# Antibody Fv design against a TNase-like domain-containing protein from Aminivibrio sp.

Target sequence: MEEAARSGAGLWSRSENRIFNPSQVWSEATVLAGSFVTVRMTLERVEERGRRILLSQGRLTVTAYRNSRTEALLGLRKGDRVTVRGKLVLSPRGCEIPVASFLQVSRDSDG

Starting Fv, with each chain numbered sequentially: VH: EVQLVESGGGLVQPGGSLRLSCAASGFTVSNYAIHWVRQAPGKGLEWVASILSEIGFISYADSVKGRFTISADTSKNTAYLQMNSLRAEDTAVYYCARAITGLFSPEGLFEYWGQGTLVTVSS VL: DIQMTQSPSSLSASVGDRVTITCRASQSTDDDFAWYQQKPGKAPKLLIYSDDELQSGVPSRFSGSRSGTDFTLTISSLQPEDFATYYCQQEGYYTTTFGQGTKVEIK

Backbone model:
Amino acid sequence: MEEAARSGAGLWSRSENRIFNPSQVWSEATVLAGSFVTVRMTLERVEERGRRILLSQGRLTVTAYRNSRTEALLGLRKGDRVTVRGKLVLSPRGCEIPVASFLQVSRDSDG
Amino acid sequence: EVQLVESGGGLVQPGGSLRLSCAASGFTVSNYAIHWVRQAPGKGLEWVASILSEIGFISYADSVKGRFTISADTSKNTAYLQMNSLRAEDTAVYYCARAITGLFSPEGLFEYWGQGTLVTVSS
Amino acid sequence: DIQMTQSPSSLSASVGDRVTITCRASQSTDDDFAWYQQKPGKAPKLLIYSDDELQSGVPSRFSGSRSGTDFTLTISSLQPEDFATYYCQQEGYYTTTFGQGTKVEIK
């Protein structure tokens, strides 16, 4: 199953194995809300506000409550390419993917 | 310049209906969250409803669910609050407000406010 | 849902006083908090967002802080233009809640 999903072929390229970019997430937000998504991002902002870490590109924001499992995310920088896995949430602030662990955010290999 | 102007308030009987308008200028209404917040005479602020129409987000306070409908019309750059089955406790000044930004991080807190429009629900 | 209990409901103070207003959430939350100032007949004005970020154009005598479930607005040296009603706000994903307000009056 995993090989077919990675190739993007056939049945396995549907919702749970599709890799999105932020603009696709934004345009499909109503359909994707509540679903677990995989998003490839080039970070435009890495911020700490209040008790939260914010990683964003366009109107998509990855959010994390700062703790020992998420603090490593502050090592990311503007321009970093990352793949994020998490549940899409809609709010008045737009599209967010809350994450509880740095394991949900991986830096893409040198591309 | 960002501006919000409410209109459509007035005197209405209990059980009646009103439609409030929030005319926006200086930004495109569908690209930002628009909120309705009300304030009964001599009382505090109460959030009523929110819309971010570009992504189809809509939410209501429990006190108005099923009676009020928030919407936006991009062609008129205006948000609306349709208020049905009005009650005396709906008497308030109704403000519309816009979030700080729509481009980057979630700054959904209310930076821009209109002047308010008064709704009086009385027999 | 989170209930916000704002205290005091009113206070009297003199120009130059340090004023502290507290908002307490009924339970622990990761939601963002804000503070607003409202003068009679006017719309509210955003002072503090994201717990402690000062909004542009707001004087530095205003500050916000968070400790556990307590959120505090501090005015380090009260000025004549600061006599107003202040509201806290908690912003959740789907809903938002204001505190009931604190009226700051001249002594």

All structures and binding effects described here were computed, and none was measured.

## Step 1: Heavy-chain Leu52→Phe / light-chain Tyr49→Leu

This variant was predicted to bind less avidly than the running best, the starting design, and was dropped. Heavy-chain Leu52 in CDR-H2 had grazed target Trp26, Ser91, Pro92 and Gly94, while light-chain Tyr49 in the framework had just reached target Arg49. The variant could not be placed reliably on the target, so the contacts offered no explanation.

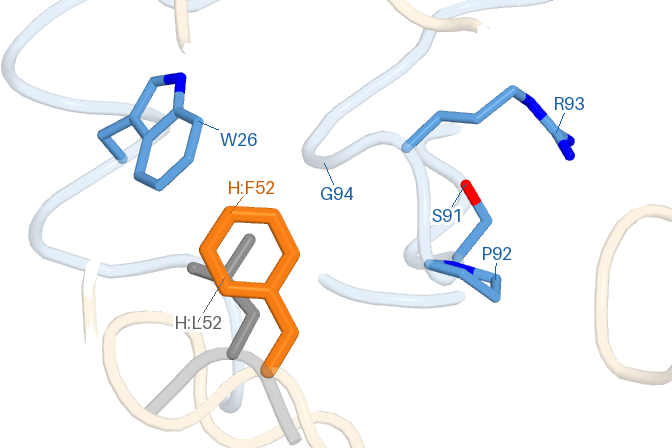
Heavy-chain Leu52→Phe near target Trp26 and Ser91 to Gly94, with the old side chain gray, the new one orange and target residues blue. Here and below, any dashes link polar atoms that lie close in one sampled model; the discussion ignores those that don't recur across predictions.

## Step 2: Heavy-chain Phe104→Gly

Predicted binding went up with this mutation, and it was kept. Phe104 in CDR-H3 had engaged the target only through a backbone hydrogen bond to Thr61. Glycine retained that bond and added a backbone-to-backbone one with target Arg93, although light-chain Glu91 stopped packing on that arginine. Removing the ring probably let the loop's main chain settle against the target.

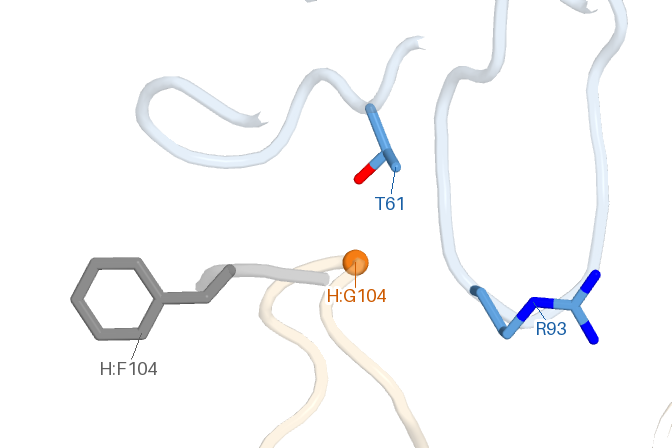
Heavy-chain Phe104→Gly beside target Thr61 and Arg93, with the old binder laid onto the new pose.

## Step 3: Heavy-chain Gly108→Asn / light-chain Tyr93→Arg

According to the model, this pair decreased binding, so it was discarded. Heavy-chain Gly108 in CDR-H3 had made no lasting contact, whereas asparagine packed on target Pro92 and Arg93. In CDR-L3, tyrosine had hydrogen-bonded to target Thr63 and Glu96 and packed on Val89, Ser91 and Glu96. Arginine kept only the Val89 packing, plus a salt bridge to Glu96. Neither mutation could be singled out as the cause.

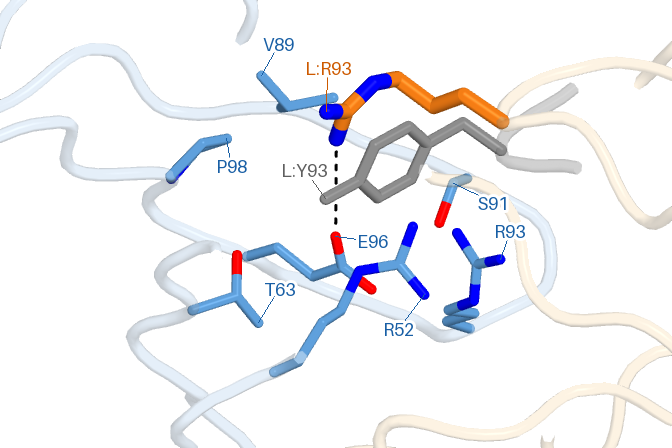
Light-chain Tyr93→Arg among target Thr63, Val89, Ser91 and Glu96.

## Step 4: Light-chain Asp30→Tyr / Glu53→Arg

With these mutations, the Fv was expected to grip more tightly than the running best, and both were carried forward. Tyr30 in CDR-L1 packed on target Tyr65, as aspartate had, but offered a broader aromatic surface. Glu53 in CDR-L2 had lacked a stable contact. The longer arginine hydrogen-bonded to the backbone of target Glu48 and packed on Arg49, despite their like charges. Either gain may have contributed.

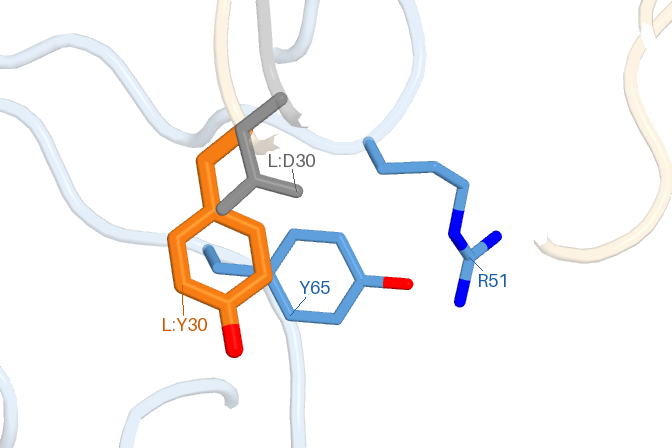
Light-chain Asp30→Tyr next to target Arg51 and Tyr65.

## Step 5: Heavy-chain Gly108→Asn

This variant was modelled as a weaker binder than the running best and was set aside. Glycine had only brushed target Arg93, and asparagine packed on Pro92. Meanwhile, light-chain Glu91 lost its packing on target Pro92 and its backbone hydrogen bond to Arg93, while light-chain Tyr93 and Tyr94 gained contacts. With this version of CDR-H3, asparagine seemed to rearrange the interface without a net benefit.

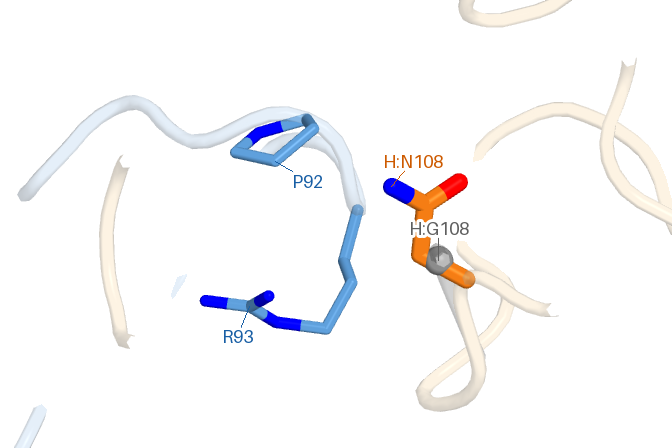
Heavy-chain Gly108→Asn by target Pro92 and Arg93.

## Step 6: Heavy-chain Leu103→Pro / Pro106→Gly / Gly108→Asn

The triple variant was predicted to bind more avidly and became the running best. Pro103 packed on target Trp26 and Arg59, as leucine had. Position 106 traded packing on target Leu54 for a backbone hydrogen bond to Arg49, and Asn108 packed on target Pro92 and Arg93, where glycine had hardly made contact. Heavy-chain Gly104 regained backbone bonds to target Thr61 and Arg93, though heavy-chain Glu107 lost its salt bridge to Arg49.

Proline restricts a backbone and glycine frees it, so relocating them plausibly reshaped CDR-H3. That might explain why Asn108 was accommodated here after faring poorly alone.

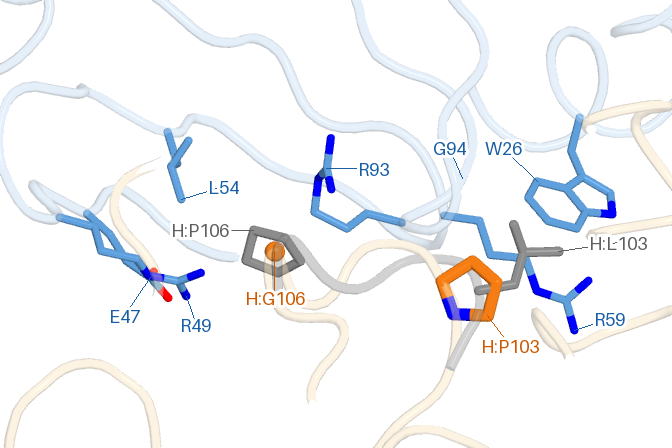
Heavy-chain Leu103→Pro / Pro106→Gly with target Trp26, Arg49, Leu54 and Arg59.

## Step 7: Heavy-chain Phe57→Ile / Pro103→Ala

Computed binding fell sharply, and the pair was rejected. Ile57 in CDR-H2 still packed on target Leu90, Ser91 and Pro92, but with a smaller side chain. Ala103 lost proline's contacts with target Trp26 and Arg59, and heavy-chain Ile55 let go of target Ala29, Thr30 and Gly94. Thinner packing across both loops was a plausible cause.

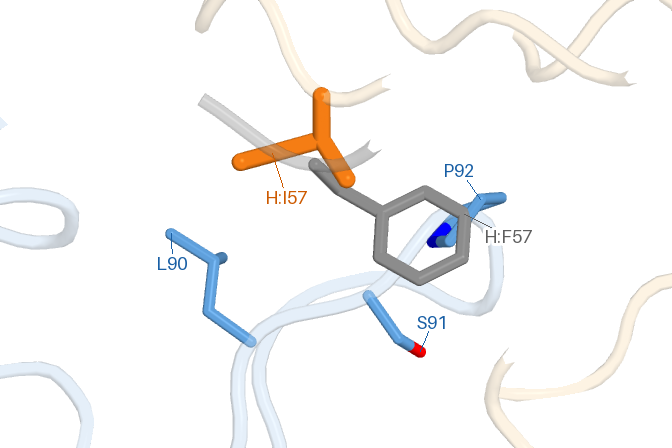
Heavy-chain Phe57→Ile against target Leu90, Ser91 and Pro92.

## Step 8: Heavy-chain Asn31→Asp / Gly104→Phe / Gly106→Asp

In the model, these mutations greatly decreased binding, and none was kept. Position 31 in CDR-H1 lost its faint contact with target Arg59. Asp106 replaced a backbone bond to target Arg49 with salt bridges to Arg45 and Arg49 and packing on Leu54, but sat near the like-charged Glu47. Phe104 packed on target Arg59 while forfeiting glycine's backbone bonds to Arg45, Thr61 and Arg93. Given step 2, that loss likely outweighed the new salt bridges.

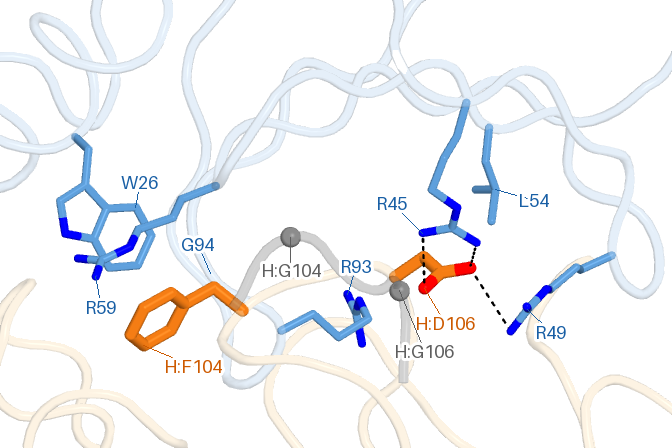
Heavy-chain Gly104→Phe / Gly106→Asp with target Arg45, Arg49, Leu54, Arg59 and Arg93.

## Step 9: Heavy-chain Ile55→Val / Gly104→Phe / light-chain Thr29→Asp

This Fv was expected to grip far more loosely than the running best and was discarded. Heavy-chain Ile55 in CDR-H2 had packed on target Trp26, Ala29, Leu90, Gly94 and Cys95, with a backbone bond to Thr30. The shorter valine reached only Trp26 and Leu90. Heavy-chain Phe104 again exchanged backbone bonds for packing, now on target Trp26 and Arg59. Light-chain Asp29 lost threonine's backbone bond to target Tyr65. Any of these losses could have mattered.

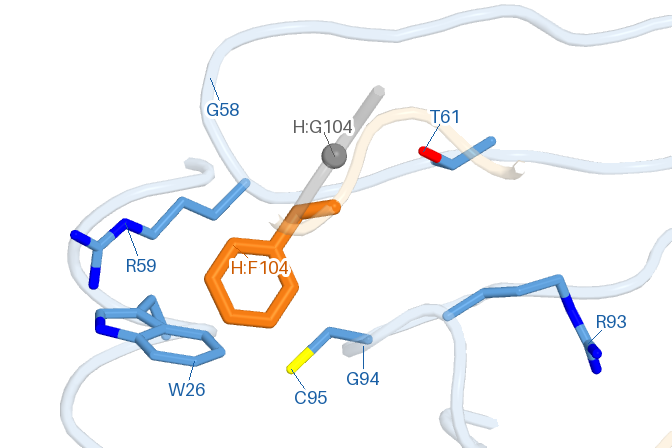
Heavy-chain Gly104→Phe near target Trp26, Arg59, Thr61 and Arg93.

## Step 10: Heavy-chain Phe57→Leu

The model pointed to much weaker binding than the running best, so phenylalanine stayed. Its ring had rested on target Leu90, Ser91 and Pro92, and the leucine variant gave no trustworthy pose. Aromatic rings stack well against proline, and this isolated change suggested that hydrophobicity alone was not enough here.

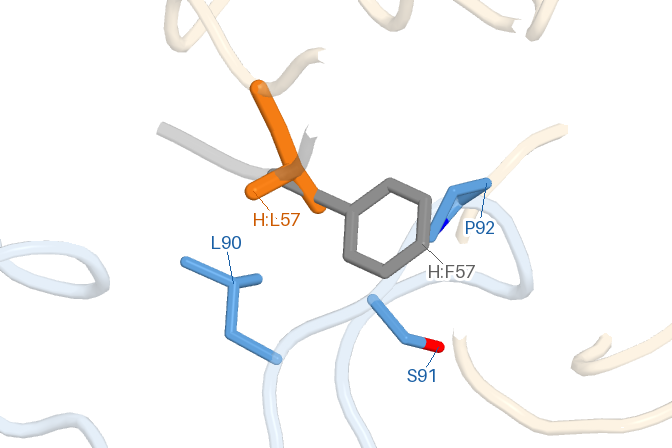
Heavy-chain Phe57→Leu at target Leu90, Ser91 and Pro92.

## Step 11: Heavy-chain Gly106→Ser / light-chain Tyr30→Glu

This variant was predicted to bind less avidly and was dropped. Heavy-chain Ser106 hydrogen-bonded to target Arg49, as glycine's backbone had, and packed on Arg49 and Leu54, but neighboring Ser105 lost its backbone bond to target Arg49. In the running best, light-chain Tyr30 packed on target Arg52 and Arg93 and hydrogen-bonded to the latter. Glutamate packed only on target Tyr65. The ring may have suited these arginines better than an opposite charge did.

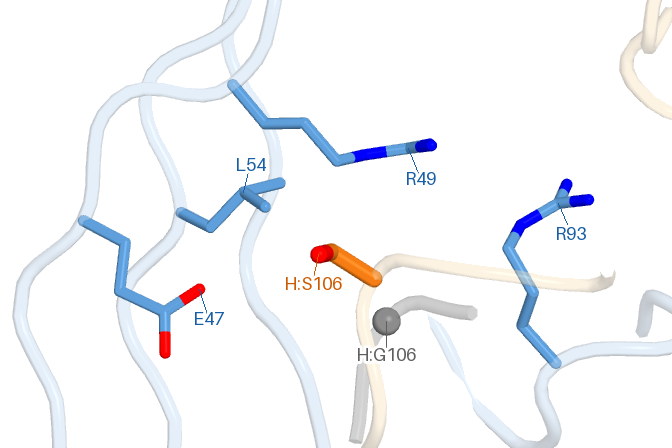
Heavy-chain Gly106→Ser beside target Glu47, Arg49, Leu54 and Arg93.

## Step 12: Light-chain Asp31→Glu

Predicted binding stayed about the same, and the mutation was not adopted. Asp31 in CDR-L1 had packed on target Gly50 and hydrogen-bonded to the backbone of Arg51. Glutamate, with the same charge on a longer side chain, held no persistent contact. Those interactions apparently contributed little.

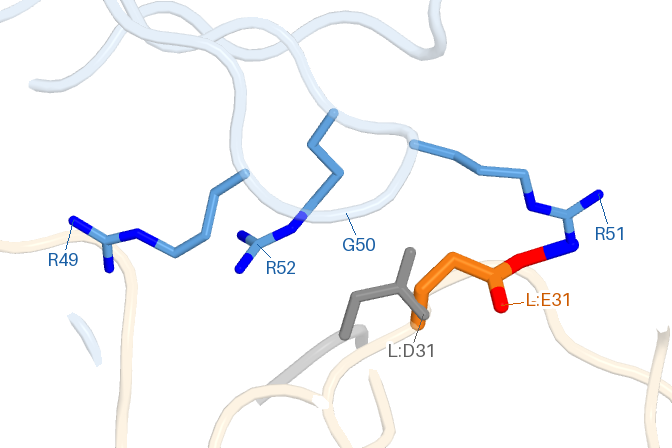
Light-chain Asp31→Glu along the target stretch from Arg49 to Arg52.

## Step 13: Heavy-chain Phe57→Trp / Pro103→Leu / Gly104→Phe

According to the model, this combination reduced binding by a wide margin, and it was rejected. It enlarged the residues that had met target Leu90 to Pro92, packed on Trp26 and Arg59, and made backbone bonds to Arg45, Thr61 and Arg93, respectively. No reliable pose emerged to explain the result. With Phe104 also present, tryptophan could not be judged separately.

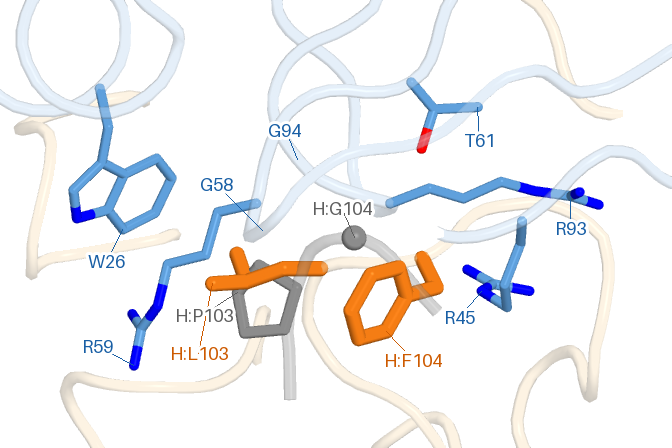
Heavy-chain Pro103→Leu / Gly104→Phe near target Trp26, Arg45, Arg59, Thr61 and Arg93.

## Step 14: Heavy-chain Ile55→Leu / Asn108→Lys / light-chain Gly92→Tyr

A far looser grip was predicted for this variant, so the running best stood. Heavy-chain Leu55 kept most of isoleucine's packing but lost target Ala29 and the backbone bond to Thr30, perhaps because it branches differently. Heavy-chain Lys108 gave up asparagine's packing on target Pro92 and Arg93, where a positive charge may have been unwelcome. Light-chain Tyr92 lacked even glycine's slight contact with target Arg93.

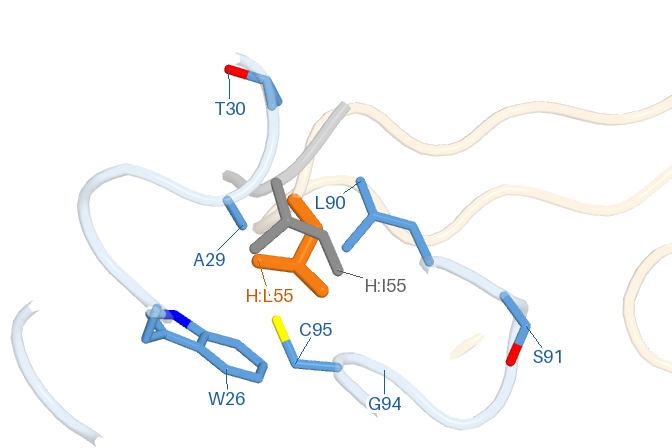
Heavy-chain Ile55→Leu among target Trp26, Ala29, Thr30, Leu90, Gly94 and Cys95.

## Step 15: Heavy-chain Leu109→Ala / light-chain Tyr93→Arg

This pair was modelled as binding more strongly than the running best and was carried forward. Heavy-chain position 109 in CDR-H3 had no steady target contact before or after. Light-chain Arg93 kept tyrosine's backbone bond to target Arg93 but lost its contacts with Val89 and Glu96. Elsewhere, heavy-chain His35 gained packing on target Pro92 and light-chain Asp51 on Gly50, while other contacts disappeared. The contacts did not clearly explain the gain. Since the same arginine belonged to an unfavorable pair in step 3, context may have mattered.

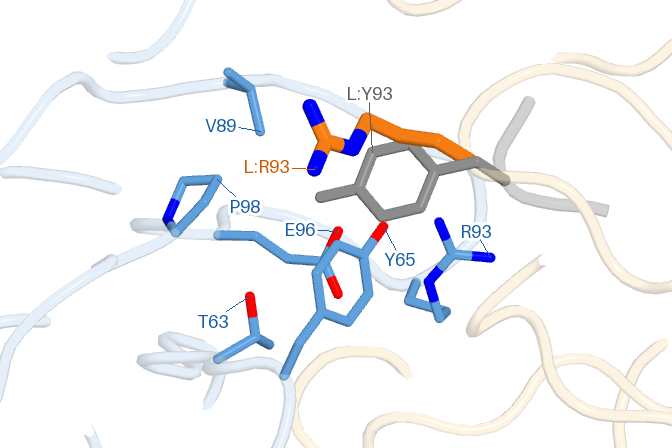
Light-chain Tyr93→Arg near target Thr63, Val89, Arg93 and Glu96.

## Step 16: Heavy-chain Gly104→Tyr / light-chain Tyr94→Asn

Computed binding dropped steeply, and both mutations were discarded. Heavy-chain Gly104 had made backbone bonds to target Arg45, Ser56, Thr61 and Arg93. Tyrosine kept only the Arg45 bond and packed on Arg59, while heavy-chain Glu54 and Pro103 lost interactions with target Trp26. Light-chain Tyr94 in CDR-L3 had grazed target Val89, Leu90 and Pro92, and asparagine brushed only Leu90. A ring at 104 again appeared to obstruct the backbone's approach.

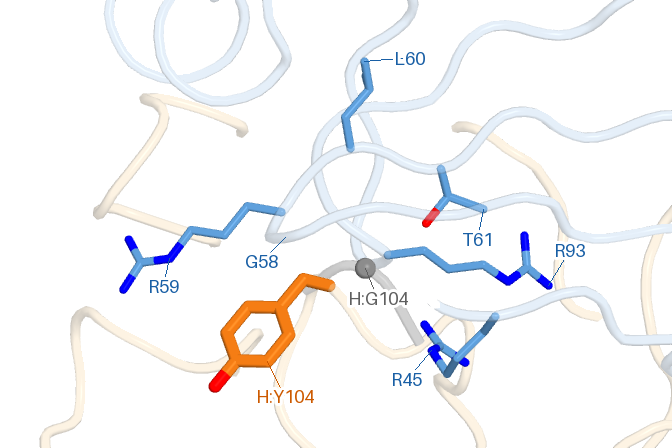
Heavy-chain Gly104→Tyr with target Arg45, Arg59, Thr61 and Arg93.

## Step 17: Heavy-chain Leu52→Thr / light-chain Tyr94→Asn

The model indicated that this pair greatly decreased binding, and it was not kept. Heavy-chain Thr52 replaced leucine's glancing contacts with a hydrogen bond to the backbone of target Pro92. Light-chain Asn94 again only brushed target Leu90. Heavy-chain Ile55 lost its packing on target Leu90, and Pro103 its packing on Arg59. One or both original side chains may have been supporting their neighbors.

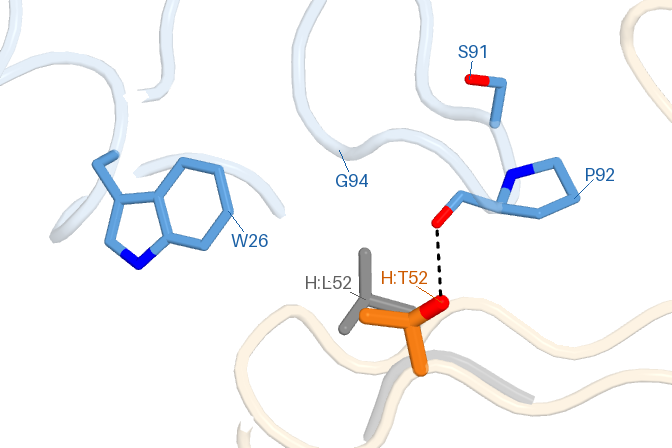
Heavy-chain Leu52→Thr beside target Trp26, Ser91, Pro92 and Gly94.

## The overall best design

The best design came from step 15 and was predicted to bind far better than the start, with a confidently modelled interface. It carried heavy-chain Leu103→Pro / Phe104→Gly / Pro106→Gly / Gly108→Asn / Leu109→Ala and light-chain Asp30→Tyr / Glu53→Arg / Tyr93→Arg.

Final sequence: VH: EVQLVESGGGLVQPGGSLRLSCAASGFTVSNYAIHWVRQAPGKGLEWVASILSEIGFISYADSVKGRFTISADTSKNTAYLQMNSLRAEDTAVYYCARAITGPGSGENAFEYWGQGTLVTVSS VL: DIQMTQSPSSLSASVGDRVTITCRASQSTYDDFAWYQQKPGKAPKLLIYSDDRLQSGVPSRFSGSRSGTDFTLTISSLQPEDFATYYCQQEGRYTTTFGQGTKVEIK

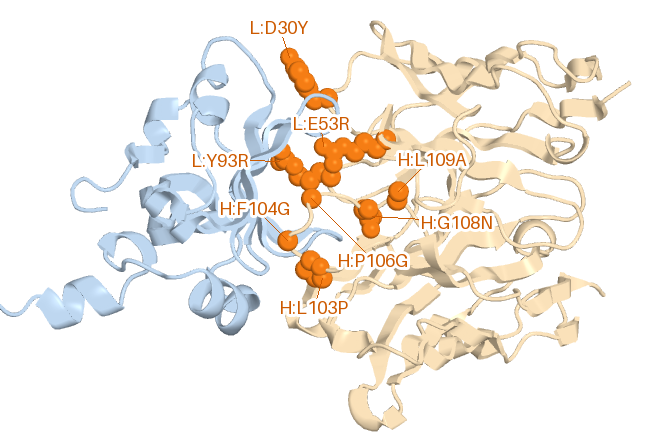
The whole final complex, with the target pale blue, the binder pale orange and the side chains that differ from the start as orange spheres.

## What this target wants from a binder

The predictions favored well-fitted hydrophobic side chains on the target surface formed by Trp26, Ala29 and Leu90 to Cys95. That meant isoleucine at heavy-chain 55 and phenylalanine at 57, with heavy-chain Ala33 and His35 also on target Pro92. Heavy-chain Glu54 added a hydrogen bond to target Trp26 and a salt bridge to Arg59.

In CDR-H3, they favored backbone access to the target, most clearly through glycine at heavy-chain 104. Heavy-chain Pro103, Gly106 and Asn108 were supported only as a set.

On the light chain, the favored arrangement placed Tyr30 against target Arg51 and Tyr65, Asp32 in a salt bridge with target Arg52, and Arg53 against target Glu47 to Arg49. Light-chain Gly92 and Arg93 bonded to target Arg93 through their backbones.

The predictions argued most directly against an aromatic ring at heavy-chain 104 and leucine at 57. Replacing heavy-chain Leu52 or Ile55, or light-chain Tyr94, also fared poorly, though only in combinations. Despite the target's many arginines, no variant that introduced an acidic residue improved predicted binding.